Q: The target is a bacterial nucleotidyltransferase domain-containing protein: MARDQVPKSVKREVRKLIKALESEKIRVERVILFGSYAKGEQRRYSDIDVAIVSPDFTGIRFEDNRRLLKVKLLLNSRIETHPYTPEDFADSPFVRDEILEYGIEIV

The starting binder is a nanobody, numbered sequentially along its chain: QVQLQESGGGLVQPGGSLRLSCAASGRNFSNSYMSWFRQAPGKEREFVATAGSGGGSPFYADSVQGRFTVSRDNAKNTVYLQMNSLKPEDTAVYYCAIVEERGGHLSYTYWGQGTQVTVSS

In silico complex, binder last:
């Protein structure tokens, strides 16, 4: 799906996410919109799936989600944050087959 | 249908205490993050505390560390915020927020309507 087909409100929320991550000292390497919004298959109540790649994540789910909680709670309720280390991002079949195949890179 | 109802707010003198409650209904949230945020007039919404999912350790904003205690009662689907040694700068509307975890990532966020806390001499 072309970037210009993503709703303006979703683009605005993703930019808020990036600013909030930077405020929490999480260096943003990549941010990729994926899932139904990236494929143009979204419905009114669809989740907004966002992959976040940062060398500041640990790869330990509990620790990374705890840091993201503050950021996510400032955003639209439907945004789902998916943290990745650069290493885990590079090695994931899900990343290759879904995120990189159909995703829309914001950063 | 999920509903969050905060209660326990009010007017209290500096140095006083209040206990806030947030009762959730419509779904079981024992495996979700249950959090408190606050917003003072003219300010951005501020994180206060979170009770971790599945017995995870609580986490607090620096401004309330040592004064506030978050806890949860999973049988009642309820999160609490015990606020001690209250200061005028704690004056705000306090919001309950519940964040679901699904497939190892943070998913949907539910918000309550808020309860007013006023700390004034």
């Amino acid at each position: 799906m072309a970037r210009d087909q993503v709703p303006k409100s979703v683009k605005r929320e993703v930019r808020k996410l990036i600013k909030a991550l930077e405020s929490e000292k999480i260096r943003v390497e990549r941010v990729i919109l994926f899932g139904s919004y990236a494929k143009g298959e979204q419905r009114r109540y669809s989740d907004i799936d966002v992959a976040i790649v940062s060398p500041d994540f640990t790869g330990i789910r509990f620790e990374d989600n705890r840091r993201l909680l503050k950021v996510k709670l400032l955003l639209n309720s439907r945004i789902e944050t998916h943290p990745y280390t650069p290493e885990d991002f590079a090695d994931s079949p899900f990343v290759r087959d879904e995120i990189l195949e159909y995703g829309i890179e914001i950063v | 249908q999920v509903q969050l109802q905060e209660s326990g707010g009010g007017l209290v003198q500096p140095g006083g205490s209040l206990r806030l409650s947030c009762a959730a209904s419509g779904r079981n949230f024992s495996n979700s993050y249950m959090s408190w945020f606050r917003q003072a007039p003219g300010k951005e919404r501020e994180f206060v505390a979170t009770a971790g999912s599945g017995g995870g350790s609580p986490f607090y904003a620096d401004s309330v560390q040592g004064r506030f205690t978050v806890s949860r009662d999973n049988a009642k689907n309820t999160v609490y915020l015990q606020m001690n040694s209250l200061k005028p700068e704690d004056t705000a509307v306090y919001y309950c927020a519940i964040v679901e975890e699904r497939g190892g990532h943070l998913s949907y966020t539910y918000w309550g309507q808020g309860t007013q806390v006023t700390v004034s001499s």

A: Every structure and outcome here is a computed prediction, and none has been confirmed by experiment.

Q: I'm curious whether R102K+L106Y+Y108E leaves the target bound more firmly than the starting parent does.

A: No, far less firmly, by prediction. In the parent's CDR3, R102 forms salt bridges with the target's D47 and E80, L106 nestles against a target helix, and Y108 rests on target S77 and R78. The variant cannot be placed reliably, and no single mutation can be blamed.

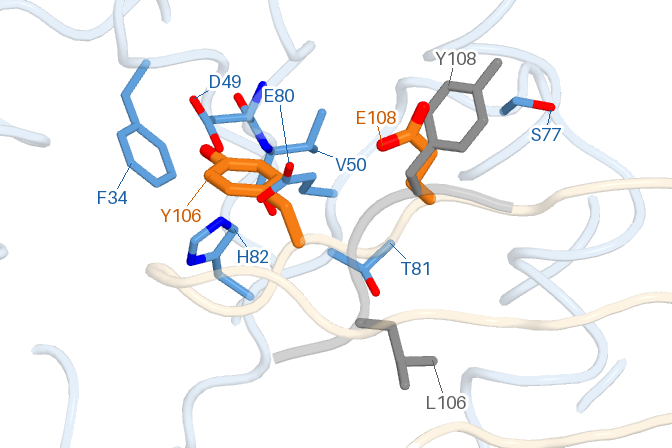
L106Y and Y108E laid onto the parent's pose, with old side chains gray, new ones orange and target residues, including S77 and T81, blue. Dashes in these pictures mark polar contacts in a single prediction; a bond that most other predictions lack is treated as absent in the text.

Q: What would you expect if S57G were applied to the binder?

A: Expect roughly unchanged binding, so the parent stays. S57 in CDR2 has no lasting contact with the target, and glycine only grazes the target's F62.

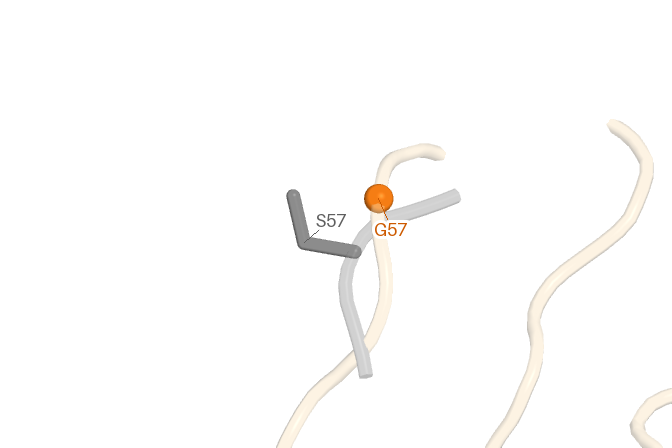
S57G, with no target residue close enough to be drawn.

Q: Should I expect H105Y to leave binding intact, or change it?

A: Expect a change for the better, and this variant becomes the parent. The CDR3 histidine lies against the target's E80 and H82, hydrogen bonding to E80. Tyrosine gives up that bond but extends the packing to target P83, so its longer reach may explain the gain.

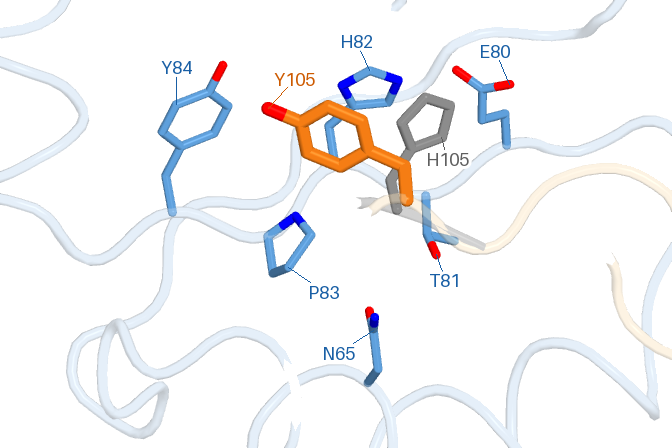
H105Y beside target E80, H82 and P83.

Q: Describe the predicted binding consequence of Y105S.

A: Decline, and a large one. Tyrosine covers the target's E80, H82 and P83, whereas the serine variant has no dependable placement. Serine is probably too small to stand in for a ring here.

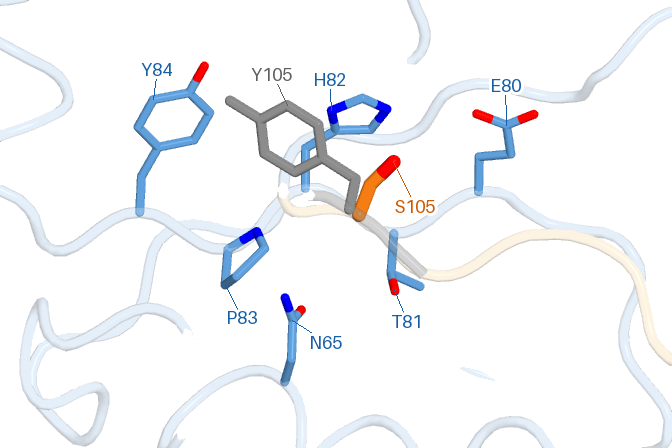
Y105S beside target E80, H82 and P83.

Q: Does E101T hold the target more firmly than the parent does?

A: Yes, more firmly in the prediction, and it joins H105Y in the parent. E101 in CDR3 only brushes the target's N65, and threonine makes no stable contact, so the contacts don't explain the gain. Removing a negative charge from a loop that faces acidic target residues might help.

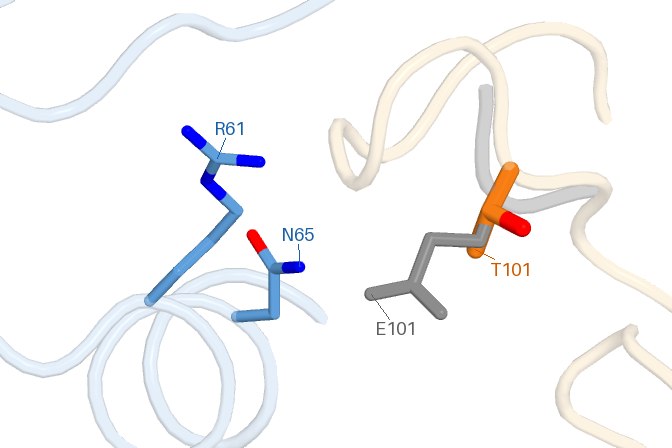
E101T near target R61 and N65.

Q: What would you expect from Y33H?

A: Expect weaker binding, likely. Y33 in CDR1 leans on the target's L69, which histidine scarcely reaches. A smaller, more polar ring presumably covers that leucine less well.

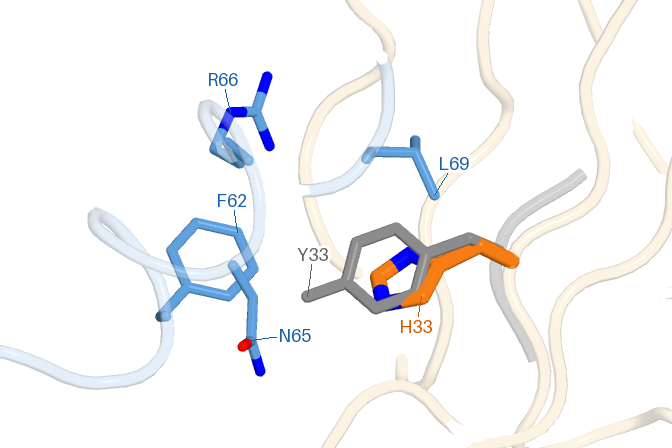
Y33H near target F62, N65 and L69.

Q: Would S57G+Y105H+Y108R leave binding intact, or change it?

A: The predicted change is for the worse. Binder G57 grazes target F62, while H105 gains a hydrogen bond to target H82 but lets go of R61 and P83. Binder R108 bonds to the target's D47 and the backbone of Y45, yet loses S77 and sits near the positive R78. Several hydrogen bonds elsewhere in CDR3 also go. Charge repulsion may contribute, though this trial doesn't isolate it.

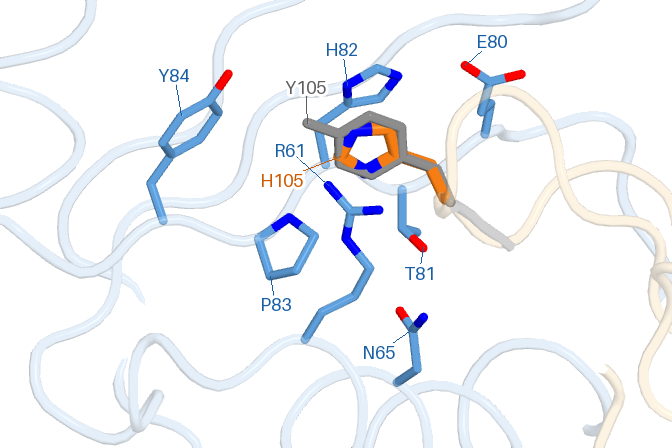
Y105H beside target R61, H82 and P83.

Q: What is the predicted effect on binding of S57G in the current parent?

A: None, or nearly so, and it is not kept. Glycine again skims the target's F62. Binder A97 and V99 pick up contacts with target L73 and K72, respectively, without evident benefit.

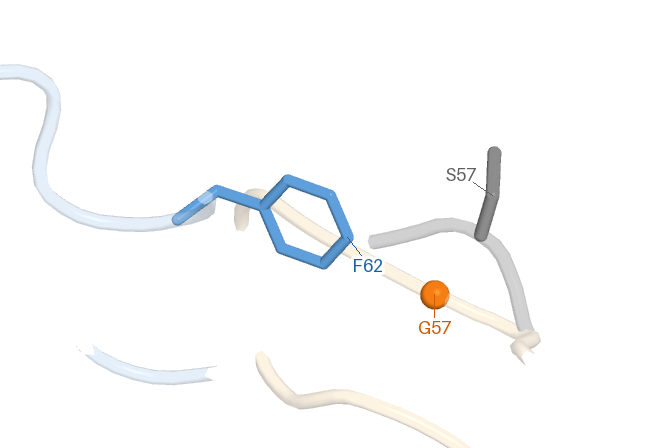
S57G near target F62.

Q: I'm curious whether S107R binds the target more firmly than the parent.

A: No, it is predicted to bind far less firmly. S107 in CDR3 hydrogen bonds to the target's D47 and E80, and arginine turns those bonds into salt bridges. However, binder Y108 loses its packing against target S77, and T109 loses its backbone bonds there. The long side chain may displace the neighboring stretch of loop, costing more than the charge pairing returns.

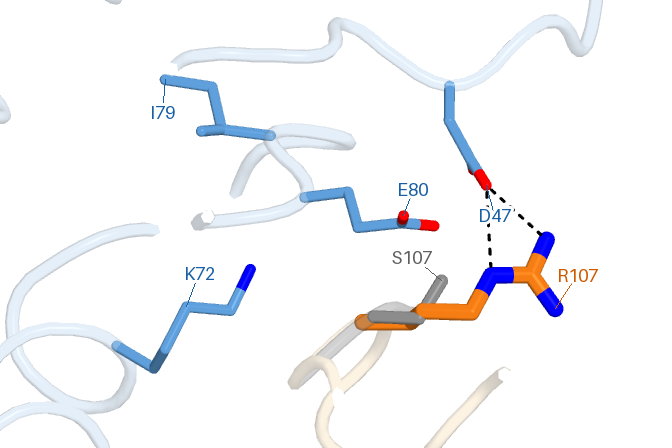
S107R beside target D47, K72 and E80.

Q: What would you expect if the binder carried F59Y+Y105F+T109L?

A: Expect much weaker binding, probably. In CDR2, Y59 keeps the target's R66 but loses K70, while binder F105 retains the tyrosine's contacts. L109 trades threonine's hydrogen bond to target K72 for packing against K72 and L73, and binder L106 loses touch with K72. Crowding around that lysine is one possibility, but the mutations aren't separated.

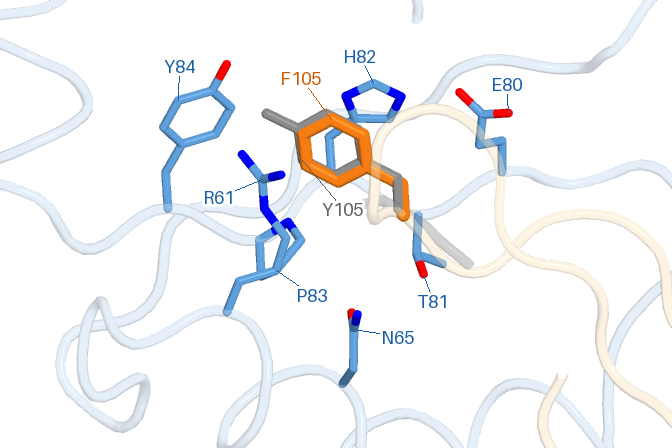
Y105F beside target R61, E80, H82 and P83.

Q: Should I expect S57N+F59Y+S107T to preserve binding, or change it?

A: Expect a change for the worse. Binder N57 hardly reaches target F62, and Y59 hydrogen bonds to target R66 but loses K70. T107 lacks serine's bonds to target D47 and E80, and the binder's Y108 and T109 lose contacts with target S77. That echoes S107R, hinting that position 107 has little spare room.

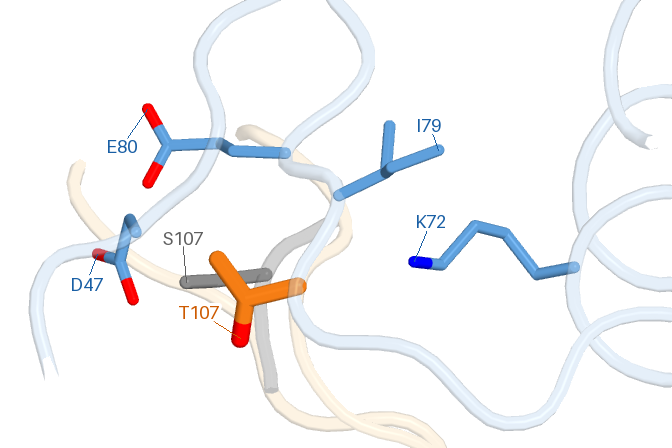
S107T beside target D47, K72 and E80.

Q: Give me a verdict on the predicted binding consequence of S53M+G104H+L106M.

A: Decline, a steep one. Binder M53 and H104 add packing against target F62 and R61, respectively. M106 touches the same helix residues as leucine but loses the backbone pairing with target T81, and the bonds from binder G103 to target R61 and from S107 to target E80 disappear. The added packing seemingly cannot make up for a disturbed CDR3.

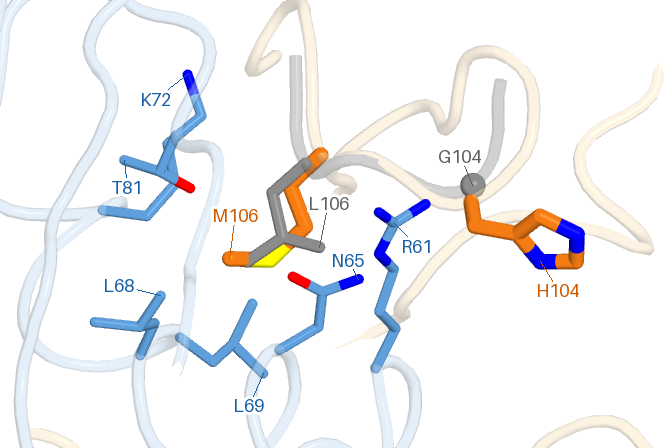
L106M and G104H near target R61, N65, L69 and T81.

Q: Does F59N+L106Y+S107D leave the target more firmly bound than the parent does?

A: No, far less firmly as modelled, with no trustworthy arrangement of the complex. The mutations remove a ring from the target's R66 and K70, enlarge the residue facing its L68 and L69, and put an acid where serine bonds to its acidic D47 and E80. Any could hurt. Both trials containing L106Y end this way, but neither tests it alone.

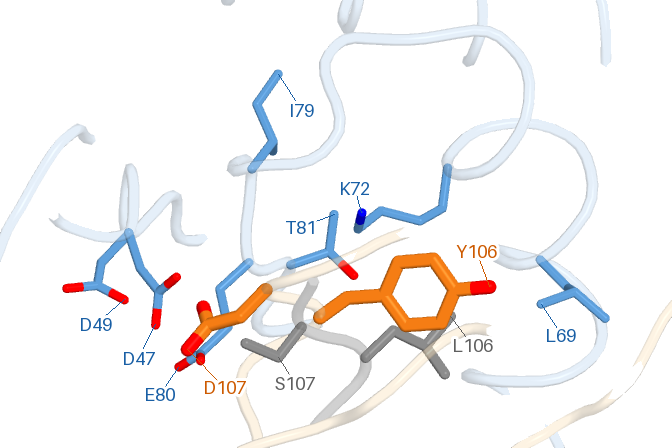
L106Y and S107D laid onto the parent's pose, near target D47, L69, K72 and E80.

Q: What would you expect from F59E alone?

A: Expect weaker binding, likely. Phenylalanine lies along the target's R66 and K70, whereas glutamate only brushes R66 and forms no salt bridge. These positive residues seem to offer their long carbon chains as a surface for a ring, so an opposite charge is a poor substitute.

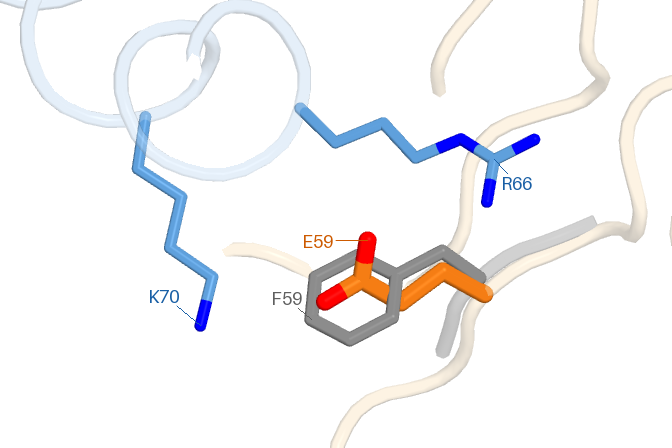
F59E beside target R66 and K70.

Q: Would L106I leave binding intact, or change it?

A: Change it for the worse, by prediction. Isoleucine keeps the packing against target N65, L68, L69 and K72, and the backbone bond with T81, so the contacts don't account for the loss. Branching closer to the backbone may fit less comfortably.

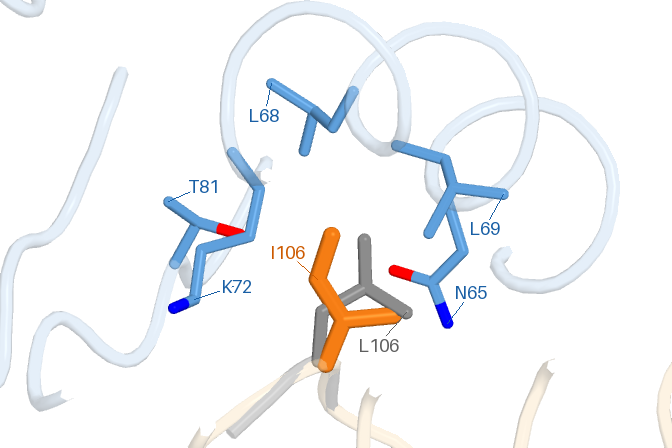
L106I among target N65, L68, L69, K72 and T81.

Q: Describe the expected binding consequence of R102W.

A: Decline. Arginine forms salt bridges with the target's D47, D49 and E80, while tryptophan makes only glancing contact with E80. Binder S107 also loses its bond to E80. This acidic patch appears to prefer positive charge to aromatic bulk.

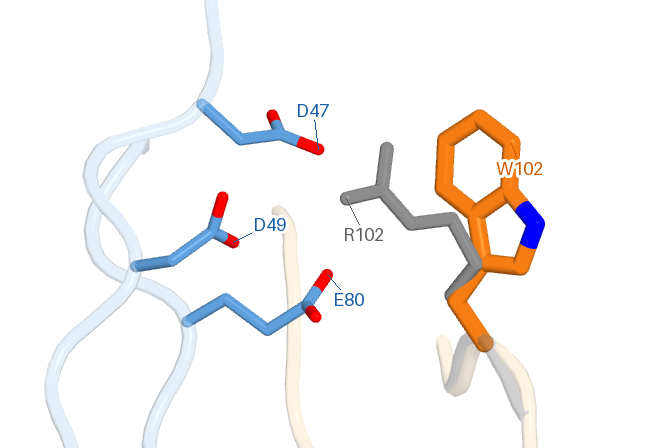
R102W near target D47, D49 and E80.

Q: I'm curious whether F59L+A97V+G103H grips the target more firmly than the parent.

A: No, the predicted grip is weaker. Binder V97 packs more fully against target L73, and H103 keeps the backbone bond to target R61. But L59 loses target K70 and scarcely meets R66, and binder T109 loses a backbone bond to target S77. A cost from removing the ring at 59 would agree with F59E, though it isn't isolated here.

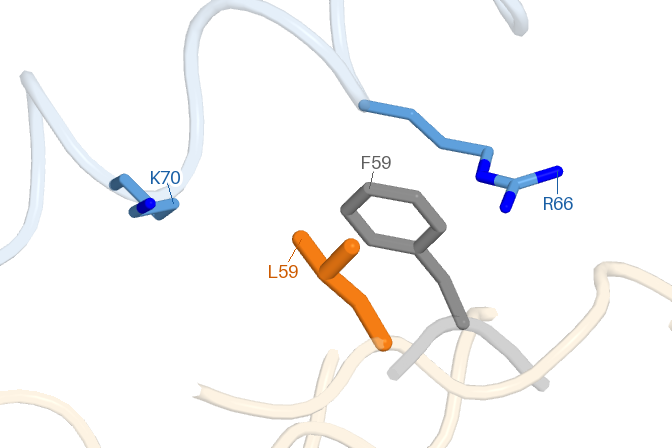
F59L beside target R66 and K70.

Q: What would you expect if S57G+Y105H+T109A were applied?

A: Expect stronger binding, probably, and all three mutations pass into the parent. Binder G57 skims target F62, and H105 exchanges packing against target R61 and P83 for a hydrogen bond to H82. A109 gives up threonine's bonds to target K72 and S77 and settles against L73. Elsewhere, binder Y33 gains a bond to target N65, F37 takes over from F47 at target K70, and G103 and S107 lose bonds to target R61 and E80.

The interface seems to resettle. S57G alone is about neutral, and S57G+Y105H fares worse when combined with Y108R, which points toward T109A, but that mutation is never tried by itself.

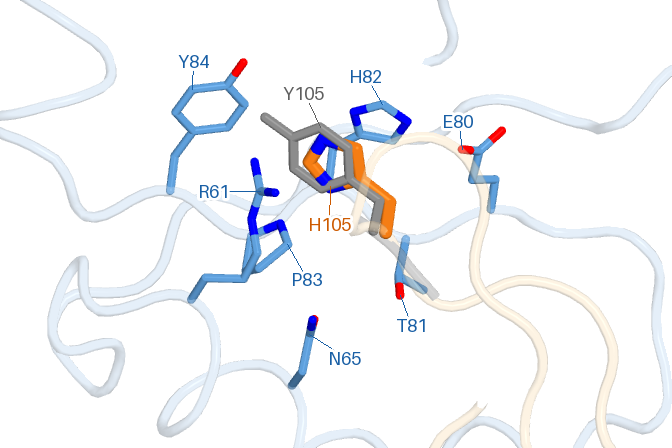
Y105H beside target R61, E80, H82 and P83.

Q: Should I expect Y33E to leave this parent's binding intact, or change it?

A: Expect a large change for the worse. Y33 now lies against the target's F62, N65 and L69 and hydrogen bonds to N65, and with glutamate no reliable complex emerges. Together with Y33H, this suggests that the helix face favors a large aromatic ring.

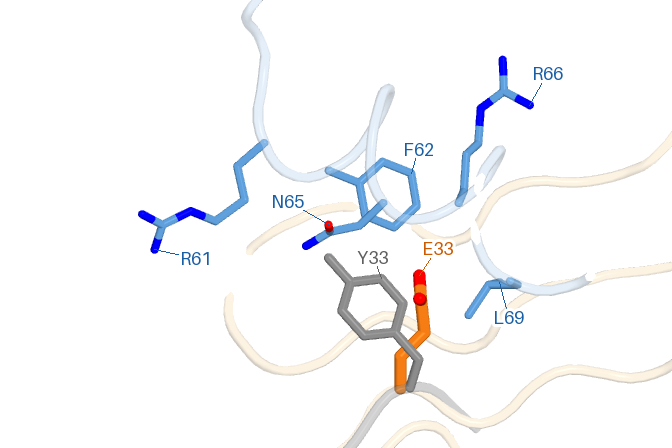
Y33E laid onto the parent's pose, near target F62, N65 and L69.

Q: Which design comes out best overall?

A: The one carrying S57G+E101T+T109A, with position 105 back at its original histidine. Its modelled interface is confident, and it is predicted to bind far better than the start: QVQLQESGGGLVQPGGSLRLSCAASGRNFSNSYMSWFRQAPGKEREFVATAGSGGGGPFYADSVQGRFTVSRDNAKNTVYLQMNSLKPEDTAVYYCAIVETRGGHLSYAYWGQGTQVTVSS

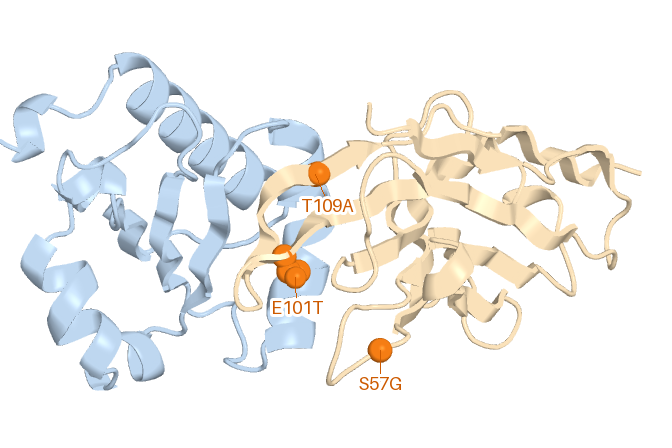
The whole final complex, with the target pale blue, the binder pale orange and side chains that differ from the start as orange spheres.

Q: What does this target want from a binder?

A: The predictions favor hydrophobic cover for the target's helical surface from F62 to L73. The binder supplies it with aromatic rings at 33 and 59 and leucine at 106, supported by F37, V99 and W111. Along the neighboring target strand, they favor a ring at binder position 105 against E80 and H82, and backbone pairing between binder 106 and target T81. Near the target's acidic D47, the binder does best with arginine at 102 and a small serine at 107. Threonine is preferred to glutamate at 101, and alanine suits 109, at least alongside G57 and H105.

The predictions disfavor replacing the rings at 33 or 59 with acids, shrinking 105 to serine, reshaping L106 and enlarging S107. An added salt bridge or extra packing does not appear to pay when it unsettles the rest of CDR3.